Redesigning an antibody against KTR9_0362, one candidate at a time

The binder covers a surface made of an acidic loop, the helix that follows it and a neighbouring strand. That surface belongs to the nucleoid-associated protein KTR9_0362 from Actinomycetes, and the binder is an antibody Fv. All structures and binding outcomes here come from computation, with nothing measured.

Target sequence: MAGLLAQAQQMQEKLLSAQNEIAATEVVGSAGNGLVTVTGNGTGEVTAVTIDPKVVDPDDVETLQDLLLGALADLSEKREQLASEKMGPLAGGLGGGLPGLGG

Starting design: VH: EVQLVQSGAEVKKPGESLKISCKGSGYRFNINRIGWVRQMPGKGLEWMGIINSKKDETRYSPSFQGQVTISADKSISTAYLQWSSLKASDTAMYYCARLLFLRKSYPFWGQGTLVTVSS VL: DIVMTQSPDSLAVSLGERATINCKSSQSLYDSDYNFNLLAWYQQKPGQPPKLLIYWASTRASGVPDRFSGSGSGTDFTLTISSLQAEDVAVYYCQQGYSSPLTFGQGTKVEIK

Backbone model:
Amino acid sequence: MAGLLAQAQQMQEKLLSAQNEIAATEVVGSAGNGLVTVTGNGTGEVTAVTIDPKVVDPDDVETLQDLLLGALADLSEKREQLASEKMGPLAGGLGGGLPGLGG
Amino acid sequence: EVQLVQSGAEVKKPGESLKISCKGSGYRFNINRIGWVRQMPGKGLEWMGIINSKKDETRYSPSFQGQVTISADKSISTAYLQWSSLKASDTAMYYCARLLFLRKSYPFWGQGTLVTVSS
Amino acid sequence: DIVMTQSPDSLAVSLGERATINCKSSQSLYDSDYNFNLLAWYQQKPGQPPKLLIYWASTRASGVPDRFSGSGSGTDFTLTISSLQAEDVAVYYCQQGYSSPLTFGQGTKVEIK
Repeated sequence: MAGLLAQAQQMQEKLLSAQNEIAATEVVGSAGNGLVTVTGNGTGEVTAVTIDPKVVDPDDVETLQDLLLGALADLSEKREQLASEKMGPLAGGLGGGLPGLGG
Repeated sequence: EVQLVQSGAEVKKPGESLKISCKGSGYRFNINRIGWVRQMPGKGLEWMGIINSKKDETRYSPSFQGQVTISADKSISTAYLQWSSLKASDTAMYYCARLLFLRKSYPFWGQGTLVTVSS
Repeated sequence: DIVMTQSPDSLAVSLGERATINCKSSQSLYDSDYNFNLLAWYQQKPGQPPKLLIYWASTRASGVPDRFSGSGSGTDFTLTISSLQAEDVAVYYCQQGYSSPLTFGQGTKVEIK
């Protein structure tokens, strides 16, 4: 009984530490070989967007839209990889399959 | 949401004239760069030419130069392809498509206009 | 005029298997101003207009499944369908956007074996 409580408390501390590390990690998604980038943290917040002026064309807004969607998708993929990396060791202790805690 | 709607199928005789249309609609649509593509029955795609209506410029494939006229009416968001004298060899499906300048490719296509020219 | 040559002319592939289509241009399609290869891939099903799959040789257009990928540079390009689905039966075309007149490859018909 006491050993199970201590083990549960230790697991809770590891989960909280992993969540904090994910939230503090900067993740960058990009598209078009860096023509558009989107920066966020591991919890889903987007903090910056960069757009190369070469892709700003009033007669071709659709390409910029696609590049933005691509950069956001890349960010999401990298965020999932971060969550898997940080939560994977903990999943073995929880019986597998702990989902990412970000967005 | 971007749509290119072409005029209906045409059945013509050799020597007759024809003007087919391609009307654009949708949020933030423009007809600034509309190209025309021919596809003869059972064959591949052939680029015919393009109009840049913002600059009043038209370019033709050498194979189609002098054979057709590409034009546009910006006030009704419509591009046109026309023949002064059709030939039986003009029997084909004709597509309009909007070029995106940065991509140099066509993400938006009309549904096609079938033109049949026979005696 | 830039000549675009596809190979093979037709291809039969089992469901779930990889399909590979090659496209070769008679001159380089690399645009140094934008740092892209101006090569696009289209899918055309019977009775339908072409649908853009890939632009800039390797950039997937919006809404295109990730089983479609493009690769290559300069004069040699490849479209790959990593796991062929029934709905992928179509004719595929490459297109250069480097110089006027724009030109298409002759097409590659993909069928289920």

H: and L: mark the binder's heavy and light chains, and residues without a prefix are the target's. Numbering runs sequentially along each chain and follows no antibody scheme. Each candidate is built from the running best, initially the starting design, and compared with it.

1. H:F101 hydrogen-bonds to D60 through its backbone, and L:Y34 rests against K54. Does H:F101L/L:Y34F weaken binding? No, predicted binding looks unaffected, and the starting design stays. Both contacts fade, but L:N35 gains a backbone hydrogen bond to N33, which may compensate.

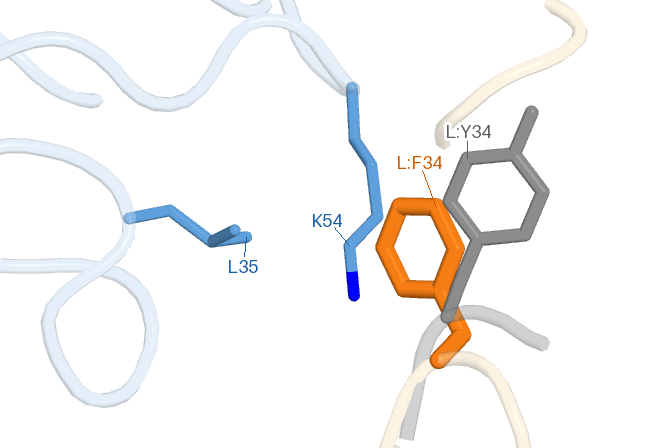
L:Y34F beside L35 and K54, with the old side chain gray, the new one orange and target residues blue. Only one of the repeated predictions is pictured each time, with dashes for its possible hydrogen bonds; the text counts only contacts that most of the models share.

2. H:K55, in CDR-H2, has no lasting contact with the target. Would H:K55D help or hurt the interaction? Help, the prediction says, and this becomes the running best. The aspartate makes no contact either. Elsewhere, L:Y34 and L:F36 engage K54 and L:Y55 meets D66, while the H:N32 hydrogen bond to D59 and the H:R103 salt bridge to D66 disappear. Any benefit seems indirect.

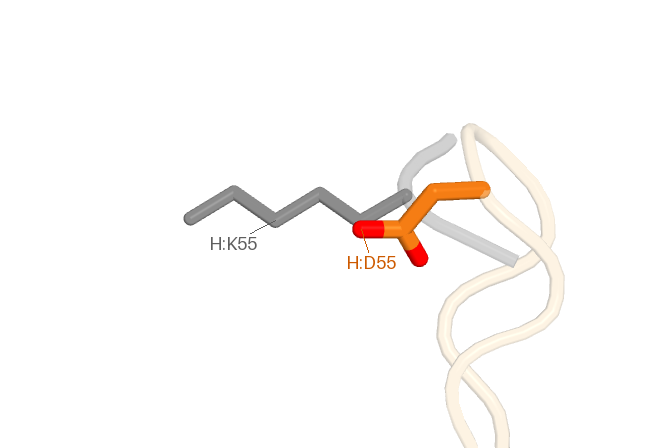
H:K55D, with the old binder laid onto the new pose and no target residue near enough to draw.

3. H:N32 only grazes D59, while H:R103 hydrogen-bonds to T63 and the E62 backbone and lies against T63 and D66. Does H:N32P/H:R103M weaken the interaction? No, the modelled interaction tightens, and both swaps are carried forward. Proline still grazes D59, and methionine covers T63 and D66 without the hydrogen bonds. Nonpolar contact may suffice on this helix, or proline may stiffen CDR-H1; the pair cannot be separated.

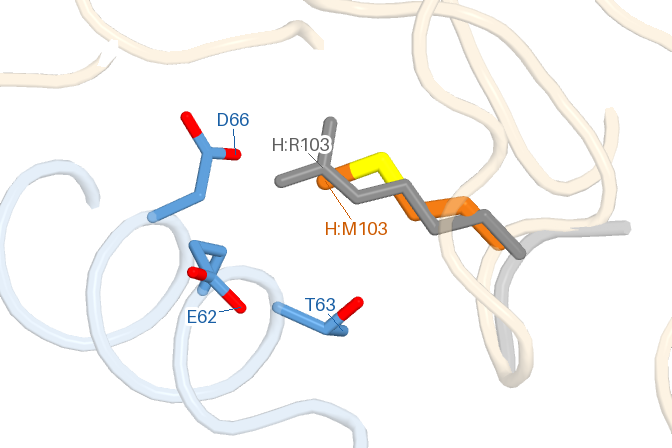
H:R103M next to E62, T63 and D66.

4. L:F36 sits against L35 and K54. In which direction does L:F36I shift affinity? Downward; predicted affinity drops. Isoleucine hardly reaches L35 and leaves K54, and L:Y34 loses its backbone bond to K54. Despite new contacts nearby, the smaller, branched side chain probably cannot span what the ring did.

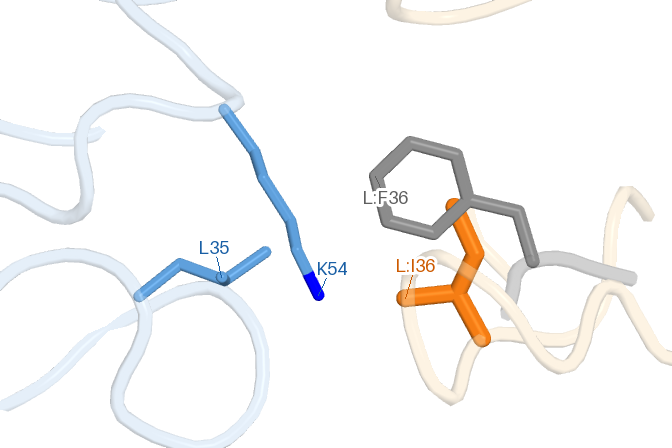
L:F36I with L35 and K54.

5. H:P32 brushes D59, and H:L102 nestles among V55, D60 and T63, its backbone bonded to D60. Would H:P32Y/H:L102V be a step backward? Yes, predicted binding worsens sharply. No reliable bound arrangement emerges, so contacts cannot tell us whether the bulkier tyrosine or the shorter valine is responsible.

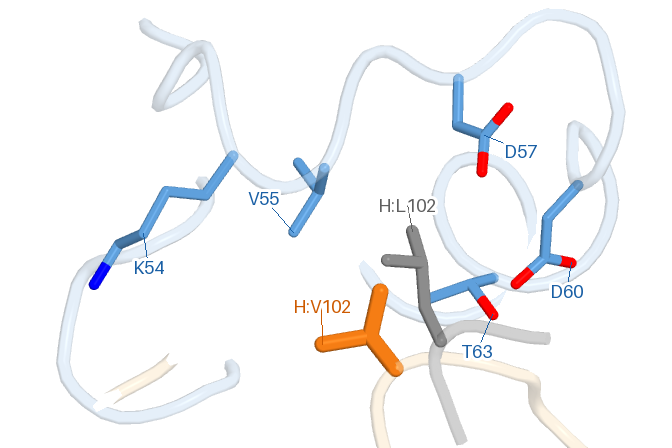
H:L102V amid K54, V55, D57, D60 and T63.

6. L:Y34 bonds to K54 through its backbone, and L:F36 covers L35 and K54. Does L:Y34F/L:F36W make a better binder, a worse one or an equivalent one? Equivalent, as modelled, so the running best stands. The backbone bond survives, and tryptophan keeps both contacts while adding V55. The tyrosine hydroxyl seems dispensable, and a larger ring appears to fit at L:36.

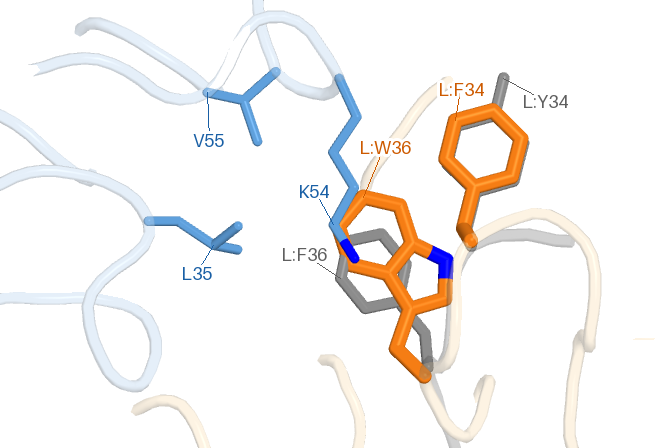
L:F36W and L:Y34F near L35, K54 and V55.

7. L:Y55, a framework residue, leans on D66 and hydrogen-bonds to it. Does L:Y55W weaken binding? Yes, predicted binding falls steeply, and the complex cannot be modelled with confidence. Tryptophan lacks the hydroxyl that suits a carboxylate, and its wider ring may crowd the helix.

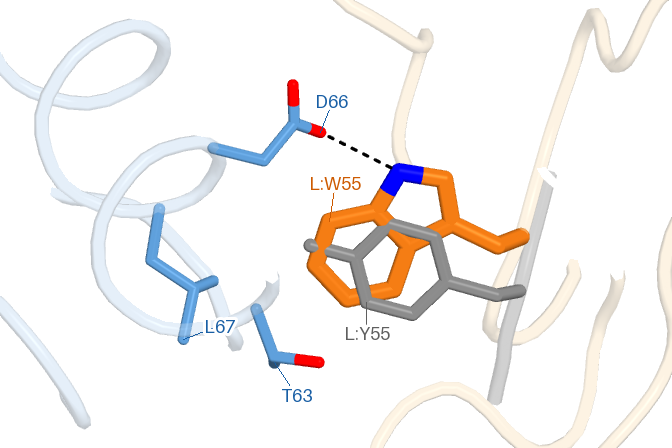
L:Y55W beside T63, D66 and L67.

8. L:F36 contacts L35 and K54, while L:A61 just skims D66. Would L:F36V/L:A61V help or hurt? Hurt, by prediction. L:V36 has no steady hold on the target, and L:V61 still only skims D66. The resemblance to L:F36I points to the missing ring, although a second swap is present here.

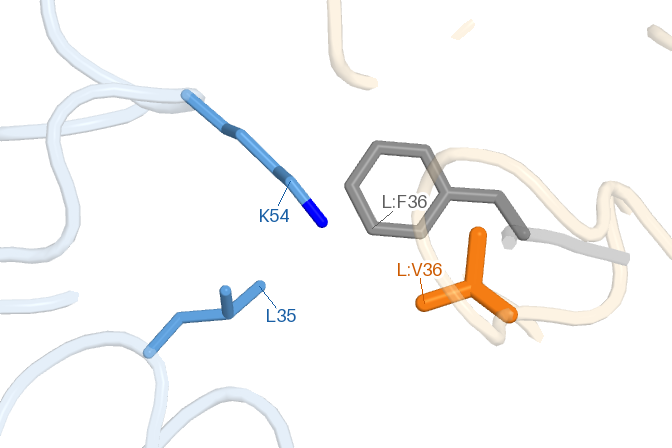
L:F36V with L35 and K54.

9. L:N35 lightly touches K54, and L:S62 bonds to D66 through both backbone and side chain while resting on L69. Does L:N35R/L:S62D weaken the interaction? Yes, the computed interaction is far weaker. The binder adopts a different pose, with the arginine unengaged and L:D62 paired with K54 but close to the like charge of D52. Repulsion from D66 plausibly disfavors the original arrangement.

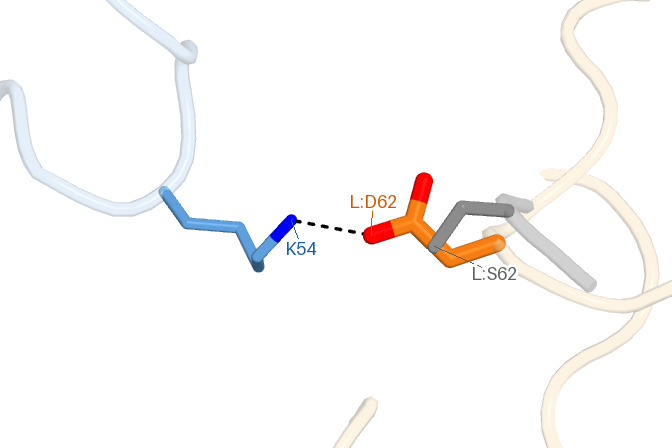
L:S62D and K54, with the old binder laid onto the new pose.

10. L:S58 makes glancing contact with N33, as L:T59 does with G32 and L67. Which way does L:S58T/L:T59W move affinity? Downward; affinity is expected to drop. L:T58 loses touch, while tryptophan spreads over A31, G32 and N33. L:Y34 and L:F36 let go of K54, and L:S62 loses a hydrogen bond to D66, so the new surface may cost more useful contacts.

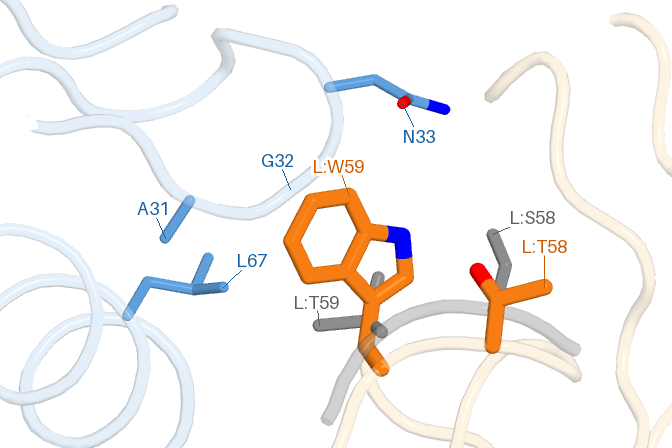
L:S58T and L:T59W near A31, G32, N33 and L67.

11. H:R98 forms a salt bridge with E62, and H:L102 sits among V55, D60 and T63. Would H:R98S/H:L102V set the binder back? Yes, modelled binding worsens. Valine retains the leucine's contacts and adds D57, but serine leaves E62 unpaired, and L:Y34 and L:F36 slip off K54. The lost salt bridge is a likely cause, though valine may share the blame.

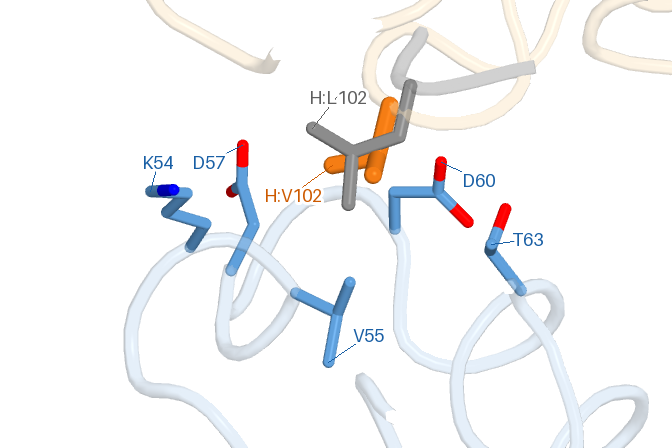
H:L102V surrounded by K54, V55, D57, D60 and T63.

12. H:M103 lies over T63 and D66, and L:S62 hydrogen-bonds to D66. Is H:M103Y/L:S62D better, worse or equivalent? A much worse binder is predicted, with no dependable pose. Both candidates carrying L:S62D fare badly, consistent with acid repelling acid, but a rigid tyrosine could also fit poorly.

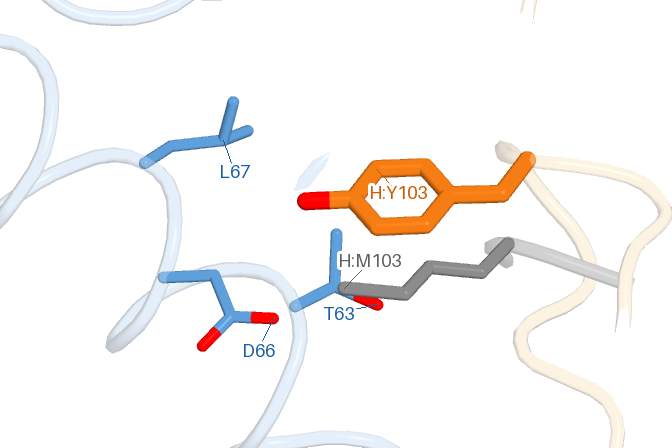
H:M103Y beside T63, D66 and L67.

13. H:L102 meets V55, D60 and T63 and makes a backbone hydrogen bond to D60. Does H:L102P weaken binding? Yes, severely in the prediction, which finds no convincing placement for the binder. Proline has no amide hydrogen to donate and restricts the backbone, so it probably disrupts the hold of CDR-H3 on D60.

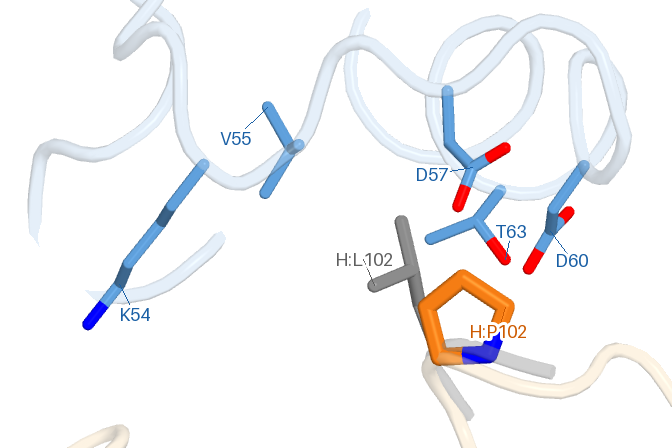
H:L102P laid onto the earlier design's pose, with K54, V55, D57, D60 and T63.

14. Consider the same leucine between V55, D60 and T63. Would H:L102F help or hurt? Hurt, and badly, as computed. The pose shifts, placing the ring against L35, K54, V55 and L67. CDR-H1 picks up contacts, but H:R98 and H:L100 lose E62, and H:F101 loses its bond to D60. The ring seems too large for the leucine's niche.

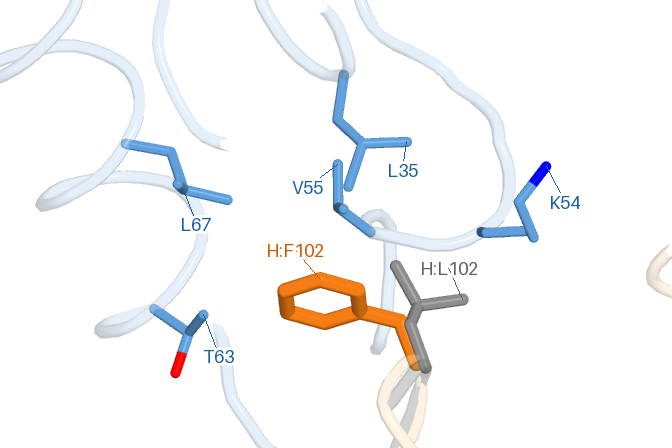
H:L102F near L35, K54, V55, T63 and L67, with the old binder laid onto the new pose.

15. H:F101 holds D60 only through its backbone, and L:A61 scarcely meets D66. Does H:F101R/L:A61R weaken the interaction? No, the predicted interaction tightens, making this the running best. H:R101 keeps the backbone bond and adds salt bridges to D57 and D59, while L:R61 remains marginal. Charge pairing with the acidic loop is the likeliest explanation, though neither swap is tried alone.

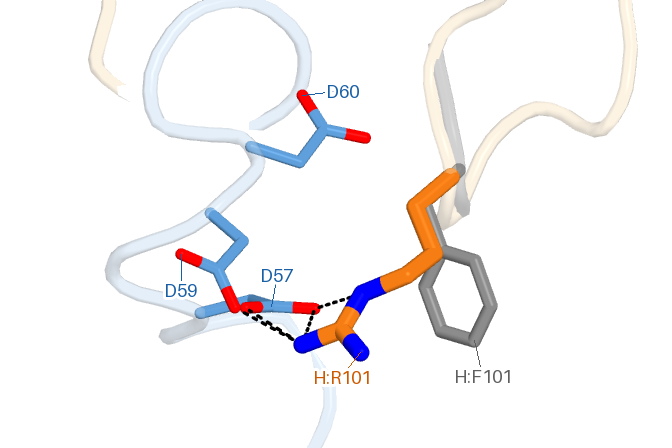
H:F101R with D57, D59 and D60.

16. H:L102 now touches V55, D57, D60 and T63, and L:S62 still bonds twice to D66. In which direction does H:L102I/L:S62I shift affinity? Downward; predicted affinity falls. H:I102 preserves the leucine's contacts, whereas L:I62 keeps the backbone bond to D66 but trades the side-chain bond for nonpolar contact. The lost hydroxyl may matter, as may the altered branching at H:102.

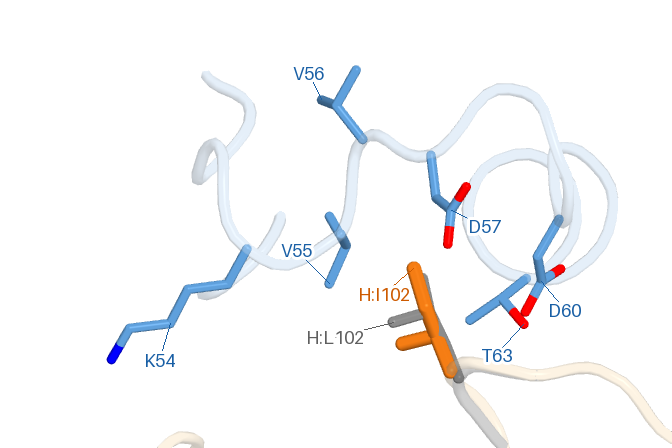
H:L102I among K54, V55, V56, D57, D60 and T63.

17. H:F29 has no stable target contact, and H:M103 covers T63 and D66. Would H:F29S/H:M103R be a step backward? Yes, a large one by prediction. Serine hydrogen-bonds to D59, and arginine pairs with E62 and bonds to T63 but leaves D66. These contacts do not readily explain so large a fall; perhaps the phenylalanine supported CDR-H1, or methionine suits the helix better.

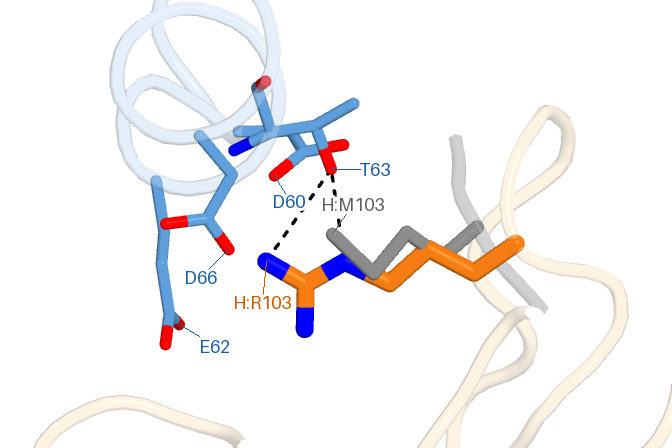
H:M103R near D60, E62, T63 and D66.

18. H:F29 stays clear of the target, while H:N30 hydrogen-bonds to the P58 backbone. Is H:F29R/H:N30V better, worse or equivalent? Equivalent in predicted binding, so the running best is unchanged. Neither new side chain engages the target. The P58 bond seems expendable, and losing the H:F29 ring need not be costly.

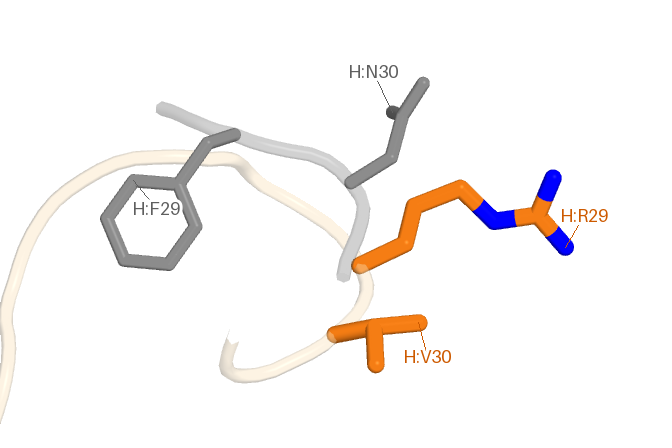
H:F29R and H:N30V, with the old binder laid onto the new pose and no target residue near enough to draw.

The best design overall is candidate 15, carrying H:N32P/H:K55D/H:F101R/H:R103M/L:A61R. It is predicted to bind far better than the starting design, with moderate confidence in the modelled interface.

Final design: VH: EVQLVQSGAEVKKPGESLKISCKGSGYRFNIPRIGWVRQMPGKGLEWMGIINSKDDETRYSPSFQGQVTISADKSISTAYLQWSSLKASDTAMYYCARLLRLMKSYPFWGQGTLVTVSS VL: DIVMTQSPDSLAVSLGERATINCKSSQSLYDSDYNFNLLAWYQQKPGQPPKLLIYWASTRRSGVPDRFSGSGSGTDFTLTISSLQAEDVAVYYCQQGYSSPLTFGQGTKVEIK

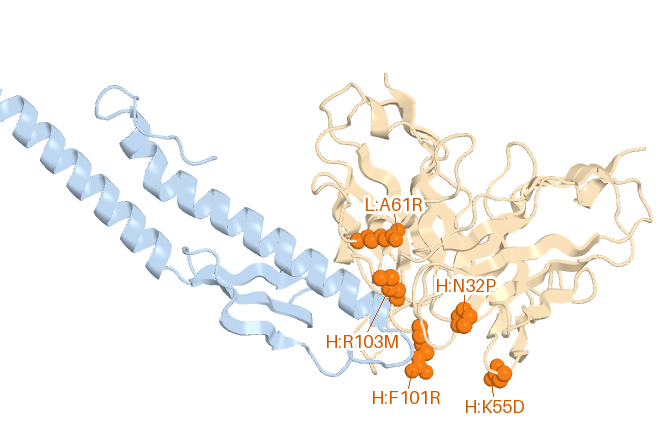
The whole final complex, with the target pale blue, the binder pale orange and the side chains that differ from the start as orange spheres.

On this target, the predictions favor a CDR-H3 that answers the acidic patch with positive charge: arginine at H:101 for D57 and D59, and at H:98 for E62. Alongside these, they favor leucine at H:102, fitted against V55, D60 and T63 with its backbone bonded to D60, and methionine at H:103 over T63 and D66. In the light chain, they favor an aromatic ring at L:36 against L35 and K54, and hydroxyl groups at L:Y55 and L:S62 for D66.

They disfavor proline or phenylalanine at H:102, tryptophan at L:55 and smaller branched residues at L:36. Aspartate at L:62 and tryptophan at L:59 also look unwise, though each appears only with another swap. Throughout, added contacts are a poor bargain when the hold on K54, D60, E62 or D66 slips in exchange.